Nanobody variants against a Lachnospiraceae replication protein O domain

A tryptophan on a beta strand marks this binding site, sharing a largely aromatic surface with tyrosine, phenylalanine and histidine side chains. The target is a Lachnospiraceae protein containing a bacteriophage lambda replication protein O N-terminal domain, and the binder is a nanobody. Every structure and effect on binding described here is computed, not measured.

Target sequence: MNGKFTCNSSAVTDEKLSRSAKWLYVVISYLYSQYGFKTGYFYRTNGQMLEDAGISPMTLKTAKKELVDNEYIKVWHHNTNENNKNIRVCFYSILK

Starting nanobody: EVQVVESGGGLVQPGGSLRLSCAASGFPPSDRVLIMGWYRQAPGNQHERVALIGRDGQTLYPDSVKGRFTISRDNAKNTGYLQMNSLKSEDTAVYYCATLLLKRGNRLEDYWGQGTQVTVSS

The two are predicted to dock like this:
């Protein structure tokens, strides 16, 4: 997908955020612009988010926590089972 | 078939209060309402998200209504509520409820109501 989107530029200079958290915020802002405009949220499994962001599972966990703790995003979770596999779906909204 | 029905709209003076209800029905007990949301649209404008609530009770509000509006839900009844206090003329709009259902096979589907009119005027 080619196009323009906007995100809060203050994240770029926020010293509380690691480089990975800044990158994840950019990815989340993009996904929000593509999928979240009508409802105010979008959703991804962790596997989808890893692919979209191109980061490791541990990096995703820590970067997401940084963004939540600094009130850039809000995340909801729903865990479900399919074919004896636990699946976590995460719902993301941008706060600032 | 799944239905989402809003109620509780009406005419109120500035500073007044209204309580909206959103009832979701027409789905088997195994389906789950994950997110309920309220949205509003005034003529000629794009719709605005007013409140979201997850199944665990976590909420989100835009600054325009924070402190004045409160969303809640009763998971047993698949019903959500929007308490609107300190209403202003700029709150005049059609208010829509939307739900995100988790259905069999881990399918996620959005359902929108038809809207209820809220008018704030002297």
């Amino acid at each position: 997908m080619n196009g323009k989107f906007t995100c809060n530029s203050s994240a770029v200079t926020d010293e509380k955020l690691s480089r990975s958290a800044k990158w994840l915020y950019v990815v989340i802002s993009y996904l929000y612009s593509q999928y979240g405009f009508k409802t105010g949220y979008f959703y991804r499994t962790n596997g989808q988010m890893l692919e979209d962001a191109g980061i490791s599972p541990m990096t995703l966990k820590t970067a997401k926590k940084e963004l939540v703790d600094n009130e850039y995003i809000k995340v909801w979770h729903h865990n479900t089972n399919e074919n004896n596999k636990n699946i976590r779906v995460c719902f993301y909204s941008i706060l600032k | 078939e799944v239905q989402v029905v809003e109620s509780g709209g009406g005419l109120v003076q500035p500073g007044g209060s209204l309580r909206l209800s959103c009832a979701a029905s027409g789905f088997p007990p195994s389906d789950r309402v994950l997110i309920m949301g309220w949205y509003r649209q005034a003529p000629g404008n794009q719709h605005e998200r007013v409140a979201l609530i997850g199944r665990d009770g976590q909420t989100l509000y835009p600054d325009s209504v924070k402190g004045r509006f409160t969303i809640s839900r009763d998971n047993a009844k698949n019903t959500g509520y929007l308490q609107m206090n300190s209403l202003k003329s700029e709150d005049t709009a059609v208010y829509y409820c939307a739900t995100l259902l988790l259905k069999r096979g881990n399918r996620l589907e959005d359902y929108w109501g038809q809207g209820t009119q809220v008018t704030v005027s002297s």

Numbering runs sequentially along each chain, without an antibody scheme. Each mutant is built from and compared with the parent sequence, meaning the best design so far, and all edits are in the binder.

Mutant 1. L60D, in CDR2, has a negative predicted effect. The leucine rests against target K74, W76 and L95, whereas the aspartate mutant cannot be placed reliably. A short, charged side chain probably suits this mostly nonpolar patch poorly, despite the nearby lysine. L60 stays.

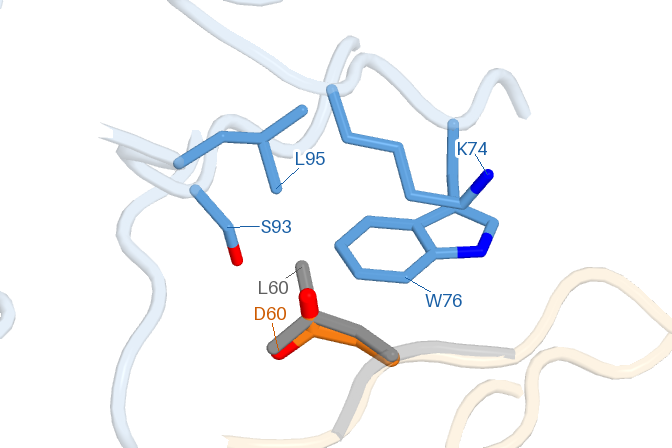
L60D overlaid on the parent sequence's pose, with the old side chain in gray, the new one in orange and target K74, W76, S93 and L95 in blue. In every panel, a dashed line is a polar contact in that particular model; some don't hold up in repeat predictions, and the text doesn't count them.

Mutant 2. With I35W, in CDR1, predicted binding is weaker. The isoleucine lies against target Y41 and F91, and with tryptophan no dependable binding geometry emerges. The indole may be too large for the space beside these rings. The edit is dropped.

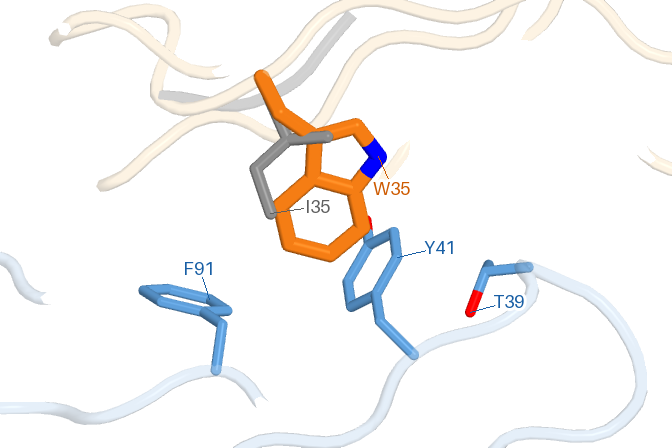
I35W overlaid on the parent sequence's pose, beside target T39, Y41 and F91.

Mutant 3. L52I, in CDR2, underperforms in silico. L52 contacts target Y41 and W76, but the mutant's placement is uncertain. Since size and hydrophobicity hardly change, moving the branch closer to the backbone may spoil the fit. Leucine is retained.

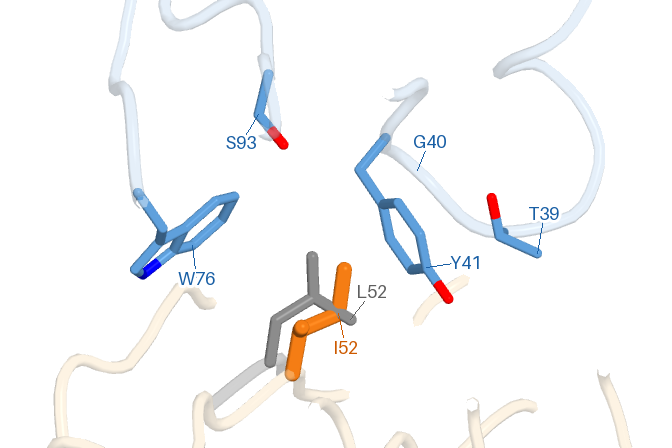
L52I among target T39, G40, Y41, W76 and S93.

Mutant 4. The CDR2 mutant D56G is a poorer predicted binder. The aspartate only grazes target W76, yet the glycine version yields no trustworthy complex. Direct contacts do not explain this, though glycine might loosen the loop. D56 stays.

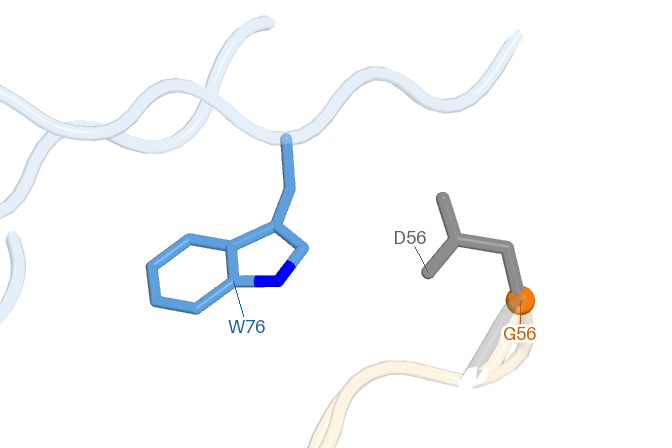
D56G overlaid on the parent sequence's pose, near target W76.

Mutant 5. L60I leaves predicted binding about the same. Isoleucine still meets target K74 and W76 but loses L95. Elsewhere, binder R49 trades packing against target G40 for a hydrogen bond to S93, and the backbone of binder Q58 gains one to target W76. These shifts may offset each other, and the parent sequence keeps leucine.

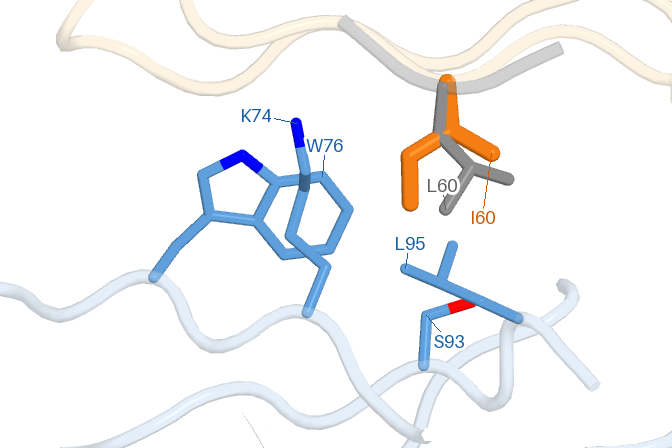
L60I with target K74, W76, S93 and L95.

Mutant 6. N106F, in CDR3, has a positive predicted effect. Asparagine hydrogen-bonds to target T80 and E82 and leans on E82. Phenylalanine gives up those bonds and spreads across target T45, T80, E82, I87 and V89, while binder R49 loses its packing against target G40. Covering the threonine methyl groups and aliphatic side chains probably repays the lost polar contacts. F106 enters the parent sequence.

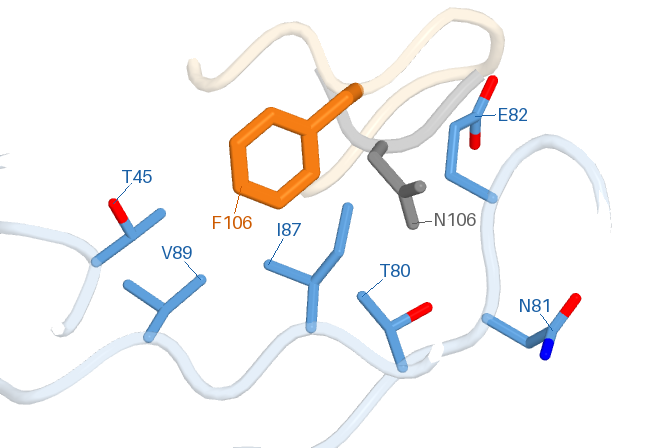
N106F with target T45, T80, N81, E82, I87 and V89.

Mutant 7. F106G weakens predicted binding. Of the ring's broad footprint, only a glancing contact with target E82 remains, and binder L60 also comes away from target K74. Glycine has no side chain to cover the patch, which supports the idea that burying it matters. F106 stays.

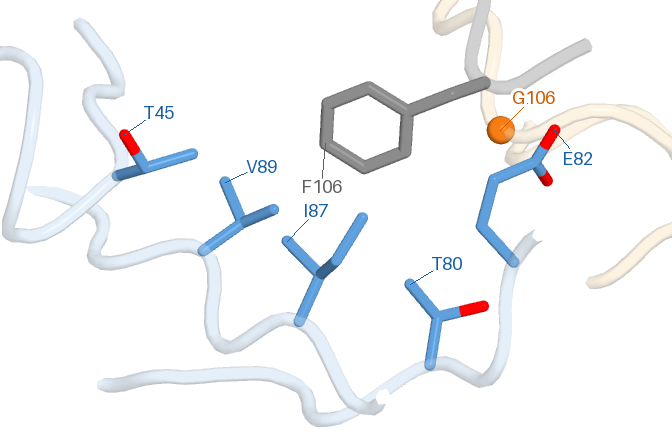
F106G beside target T45, T80, E82, I87 and V89.

Mutant 8. L102V, in CDR3, gives a poorer predicted binder. In the current parent sequence L102 sits against target T80, whereas valine merely brushes H78. Binder L100 also loses contact with target Y43. Valine seems too short to span the gap, so leucine is kept.

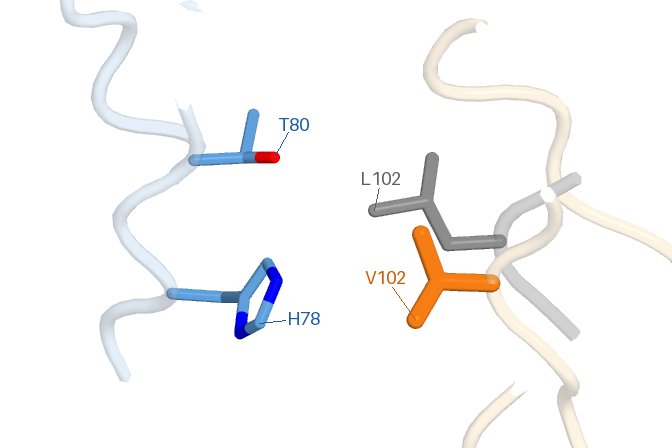
L102V near target H78 and T80.

Mutant 9. For L108I, in CDR3, the predicted effect is roughly neutral. Either isomer rests on target Y43, and the mutant adds a hydrogen bond between binder Q58 and target K74. The tyrosine apparently accepts either shape at this size. The edit is not carried forward.

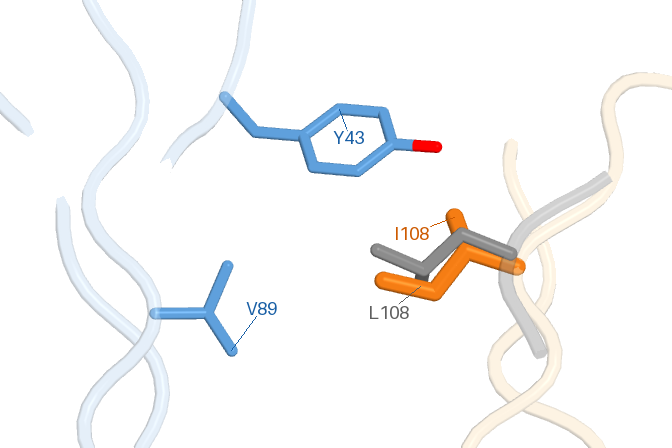
L108I next to target Y43 and V89.

Mutant 10. I35V outperforms the parent sequence in silico. Valine keeps the contacts with target Y41 and F91 despite being a carbon smaller. Binder Q58 gains a hydrogen bond to target K74, while binder L52 loses contact with target W76. Together with I35W, this suggests a tight space where a smaller side chain settles more easily, although the contacts alone do not establish it. V35 is adopted alongside F106.

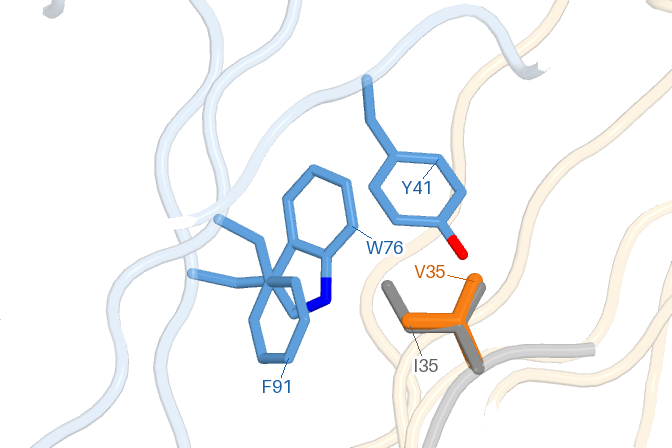
I35V among target Y41, W76 and F91.

Mutant 11. With F106N, predicted binding is much weaker. The ring that covers target T45, T80, E82, I87 and V89 is gone, and the complex can no longer be modelled with confidence. The starting design does have a defined interface with asparagine here, so the V35 version may depend more heavily on phenylalanine. The reversal is discarded.

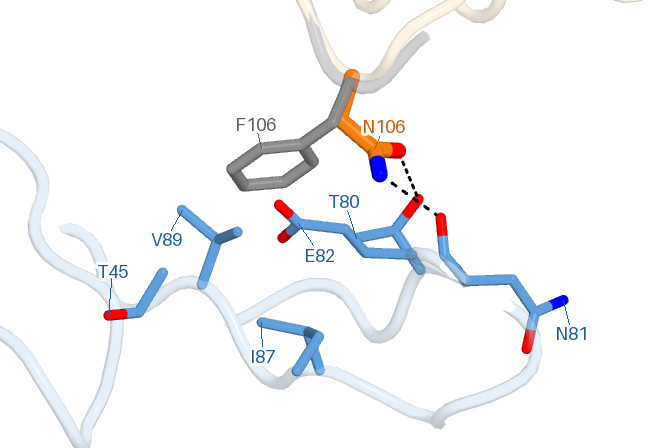
F106N with target T45, T80, N81, E82, I87 and V89.

Mutant 12. G54I, in CDR2, has a negative predicted effect. Glycine scarcely reaches target W76, whereas isoleucine packs against it, and binder R49 gains a hydrogen bond to target S93. These added contacts do not account for the decline. A bulky, beta-branched residue may strain a backbone suited to glycine, and G54 stays.

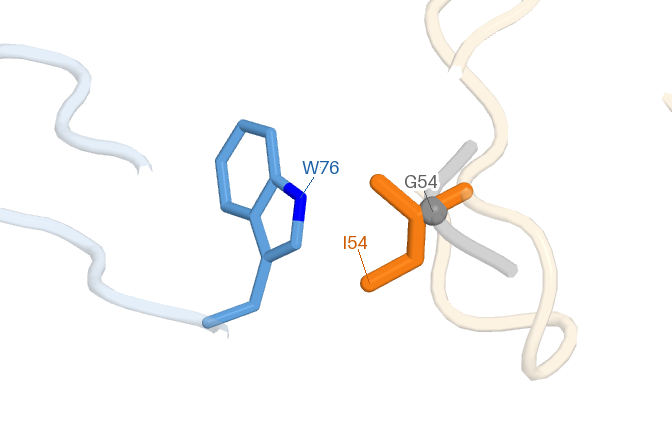
G54I beside target W76.

Mutant 13. The CDR3 mutant L100W is a far poorer predicted binder. Leucine nestles among target Y41, Y43 and F91, and tryptophan leaves the nanobody without a reliable docking arrangement. This aromatic cluster probably has room for leucine but not for a rigid indole. L100 is retained.

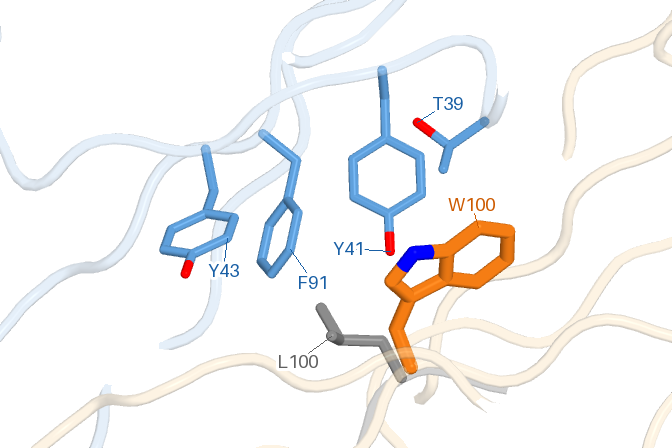
L100W among target T39, Y41, Y43 and F91.

Mutant 14. F106G, now made with V35 present, underperforms by a wide margin in silico. Again, packing across target T45, T80, E82, I87 and V89 shrinks to a faint touch on E82. No contact is lost elsewhere this time, which points more directly to the missing ring as the cause. The parent sequence is unchanged.

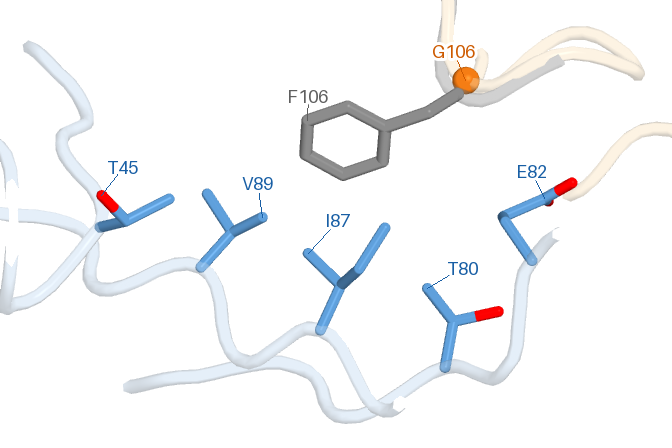
F106G with target T45, T80, E82, I87 and V89.

Mutant 15. For D110G, in CDR3, the predicted effect is strongly negative. D110 hydrogen-bonds to target Y41 in the starting design but hardly meets it in the current parent sequence, and the mutant has no convincing bound position. So slight a contact cannot explain the loss. Aspartate may help hold CDR3 in shape where glycine lets it flex, and it stays.

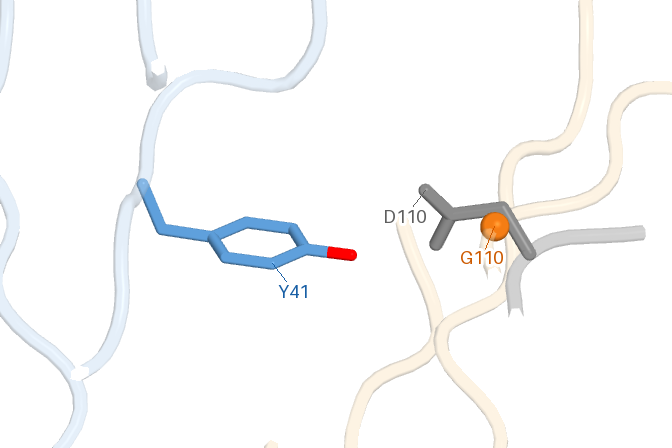
D110G near target Y41.

Mutant 16. Q58M, in CDR2, gives a better predicted binder. Glutamine lies against target K74 and W76 and hydrogen-bonds to the lysine. Methionine keeps the packing without that bond, and binder R49 gains a hydrogen bond to target S93. The flexible thioether plausibly suits the indole and the lysine's hydrocarbon stem better than an amide does, though the R49 bond may also contribute. M58 joins the parent sequence.

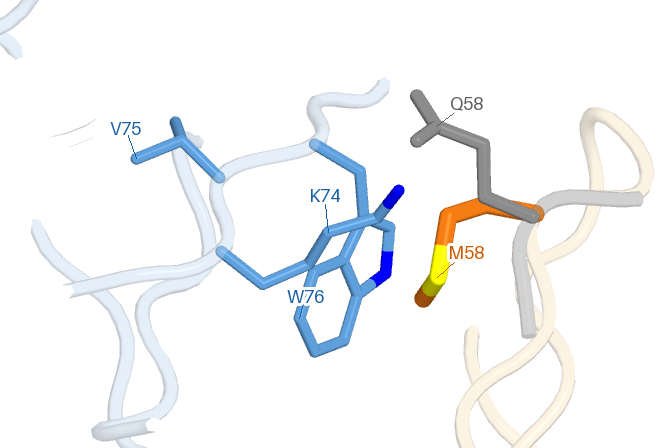
Q58M beside target K74, V75 and W76.

Mutant 17. With L108V, predicted binding is weaker. Valine contacts target Y43 just as leucine does, so no lost partner explains the result. Given that isoleucine is tolerated, the smaller side chain may simply cover the ring less well. L108 stays.

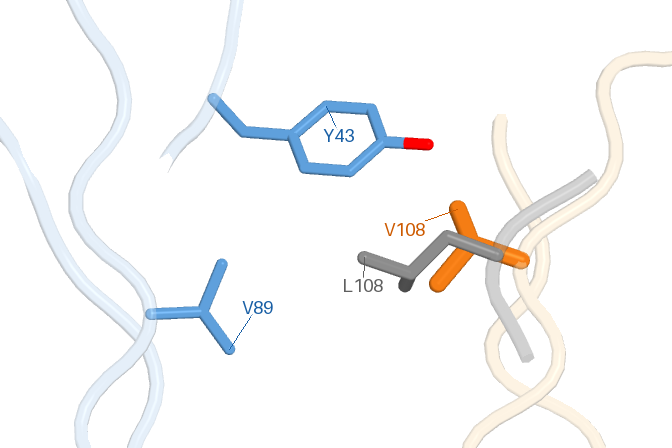
L108V next to target Y43 and V89.

Mutant 18. L60Y underperforms badly in silico. Leucine, which now rests on target K74, gives way to a tyrosine that meets L95 instead. Binder R49 gains packing against target G40 and the backbone of binder T59 hydrogen-bonds to target K74, evidently without compensating. The larger ring may be unable to sit where leucine or isoleucine does. The edit is dropped.

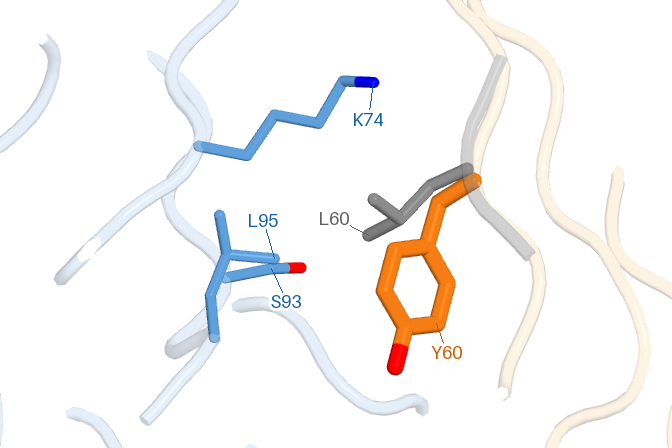
L60Y with target K74, S93 and L95.

Mutant 19. L108D makes predicted binding far weaker. Aspartate preserves leucine's contact with target Y43 and even adds a hydrogen bond to it. The cost of stripping water from a carboxylate probably outweighs that bond, and the shorter side chain offers less nonpolar surface. Leucine remains.

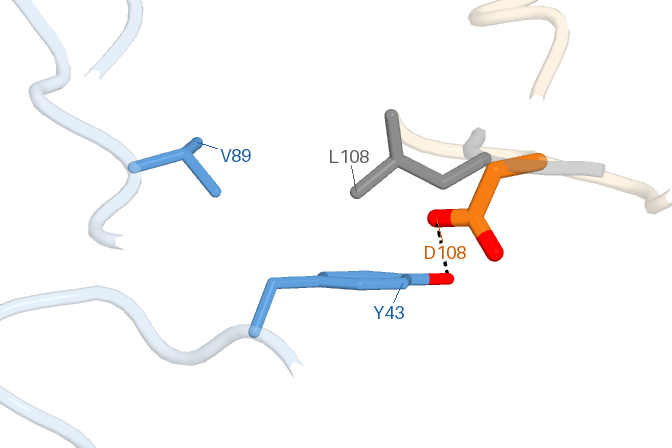
L108D beside target Y43 and V89.

The best design overall is mutant 16, which carries I35V, Q58M and N106F. It is a far better predicted binder than the starting nanobody, and its interface is modelled with confidence.

Final nanobody: EVQVVESGGGLVQPGGSLRLSCAASGFPPSDRVLVMGWYRQAPGNQHERVALIGRDGMTLYPDSVKGRFTISRDNAKNTGYLQMNSLKSEDTAVYYCATLLLKRGFRLEDYWGQGTQVTVSS

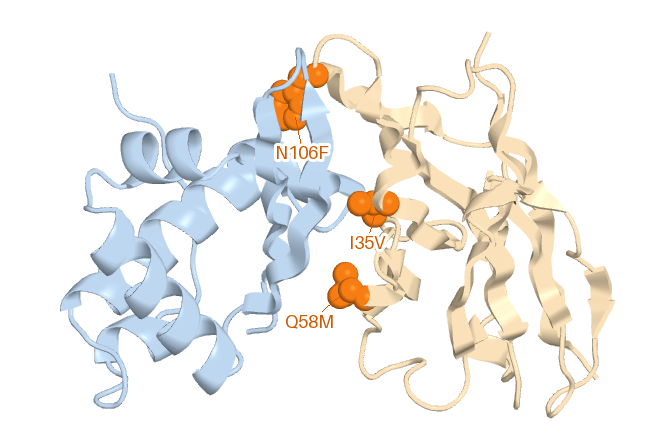
The whole final complex, with the target in pale blue, the binder in pale orange and the side chains that differ from the start as orange spheres.

Against this target, the predictions favor closely fitted nonpolar side chains laid across its strands. Binder position 106 does best with phenylalanine, which covers target T45, T80, E82, I87 and V89 as neither asparagine nor glycine does. Around target Y41, Y43 and F91, the preferred binder residues are aliphatic: a small valine at 35, leucine at 52 and 100, and leucine or isoleucine at 108. Near target K74 and W76, the models favor methionine at binder position 58 and leucine or isoleucine at 60, while binder L102 supplies the reach to target T80.

In the final model, binder framework residues H47, Y39 and R49 hydrogen-bond to the target backbone at K38, T39 and G40, respectively. Binder L34 rests on target H78 and F91, and binder W112 on target K38. None of these binder positions is edited, so their importance is untested.

The predictions argue against large aromatics at binder positions 35, 60 and 100, aspartate at 60 and 108, isoleucine at 52 and 54, and shortening 102 or 108 to valine. They also favor keeping binder D56 and D110 over glycine, although these hardly touch the target. At the positions tested, nonpolar coverage of a suitable size and shape tends to count for more in predicted binding than an extra hydrogen bond.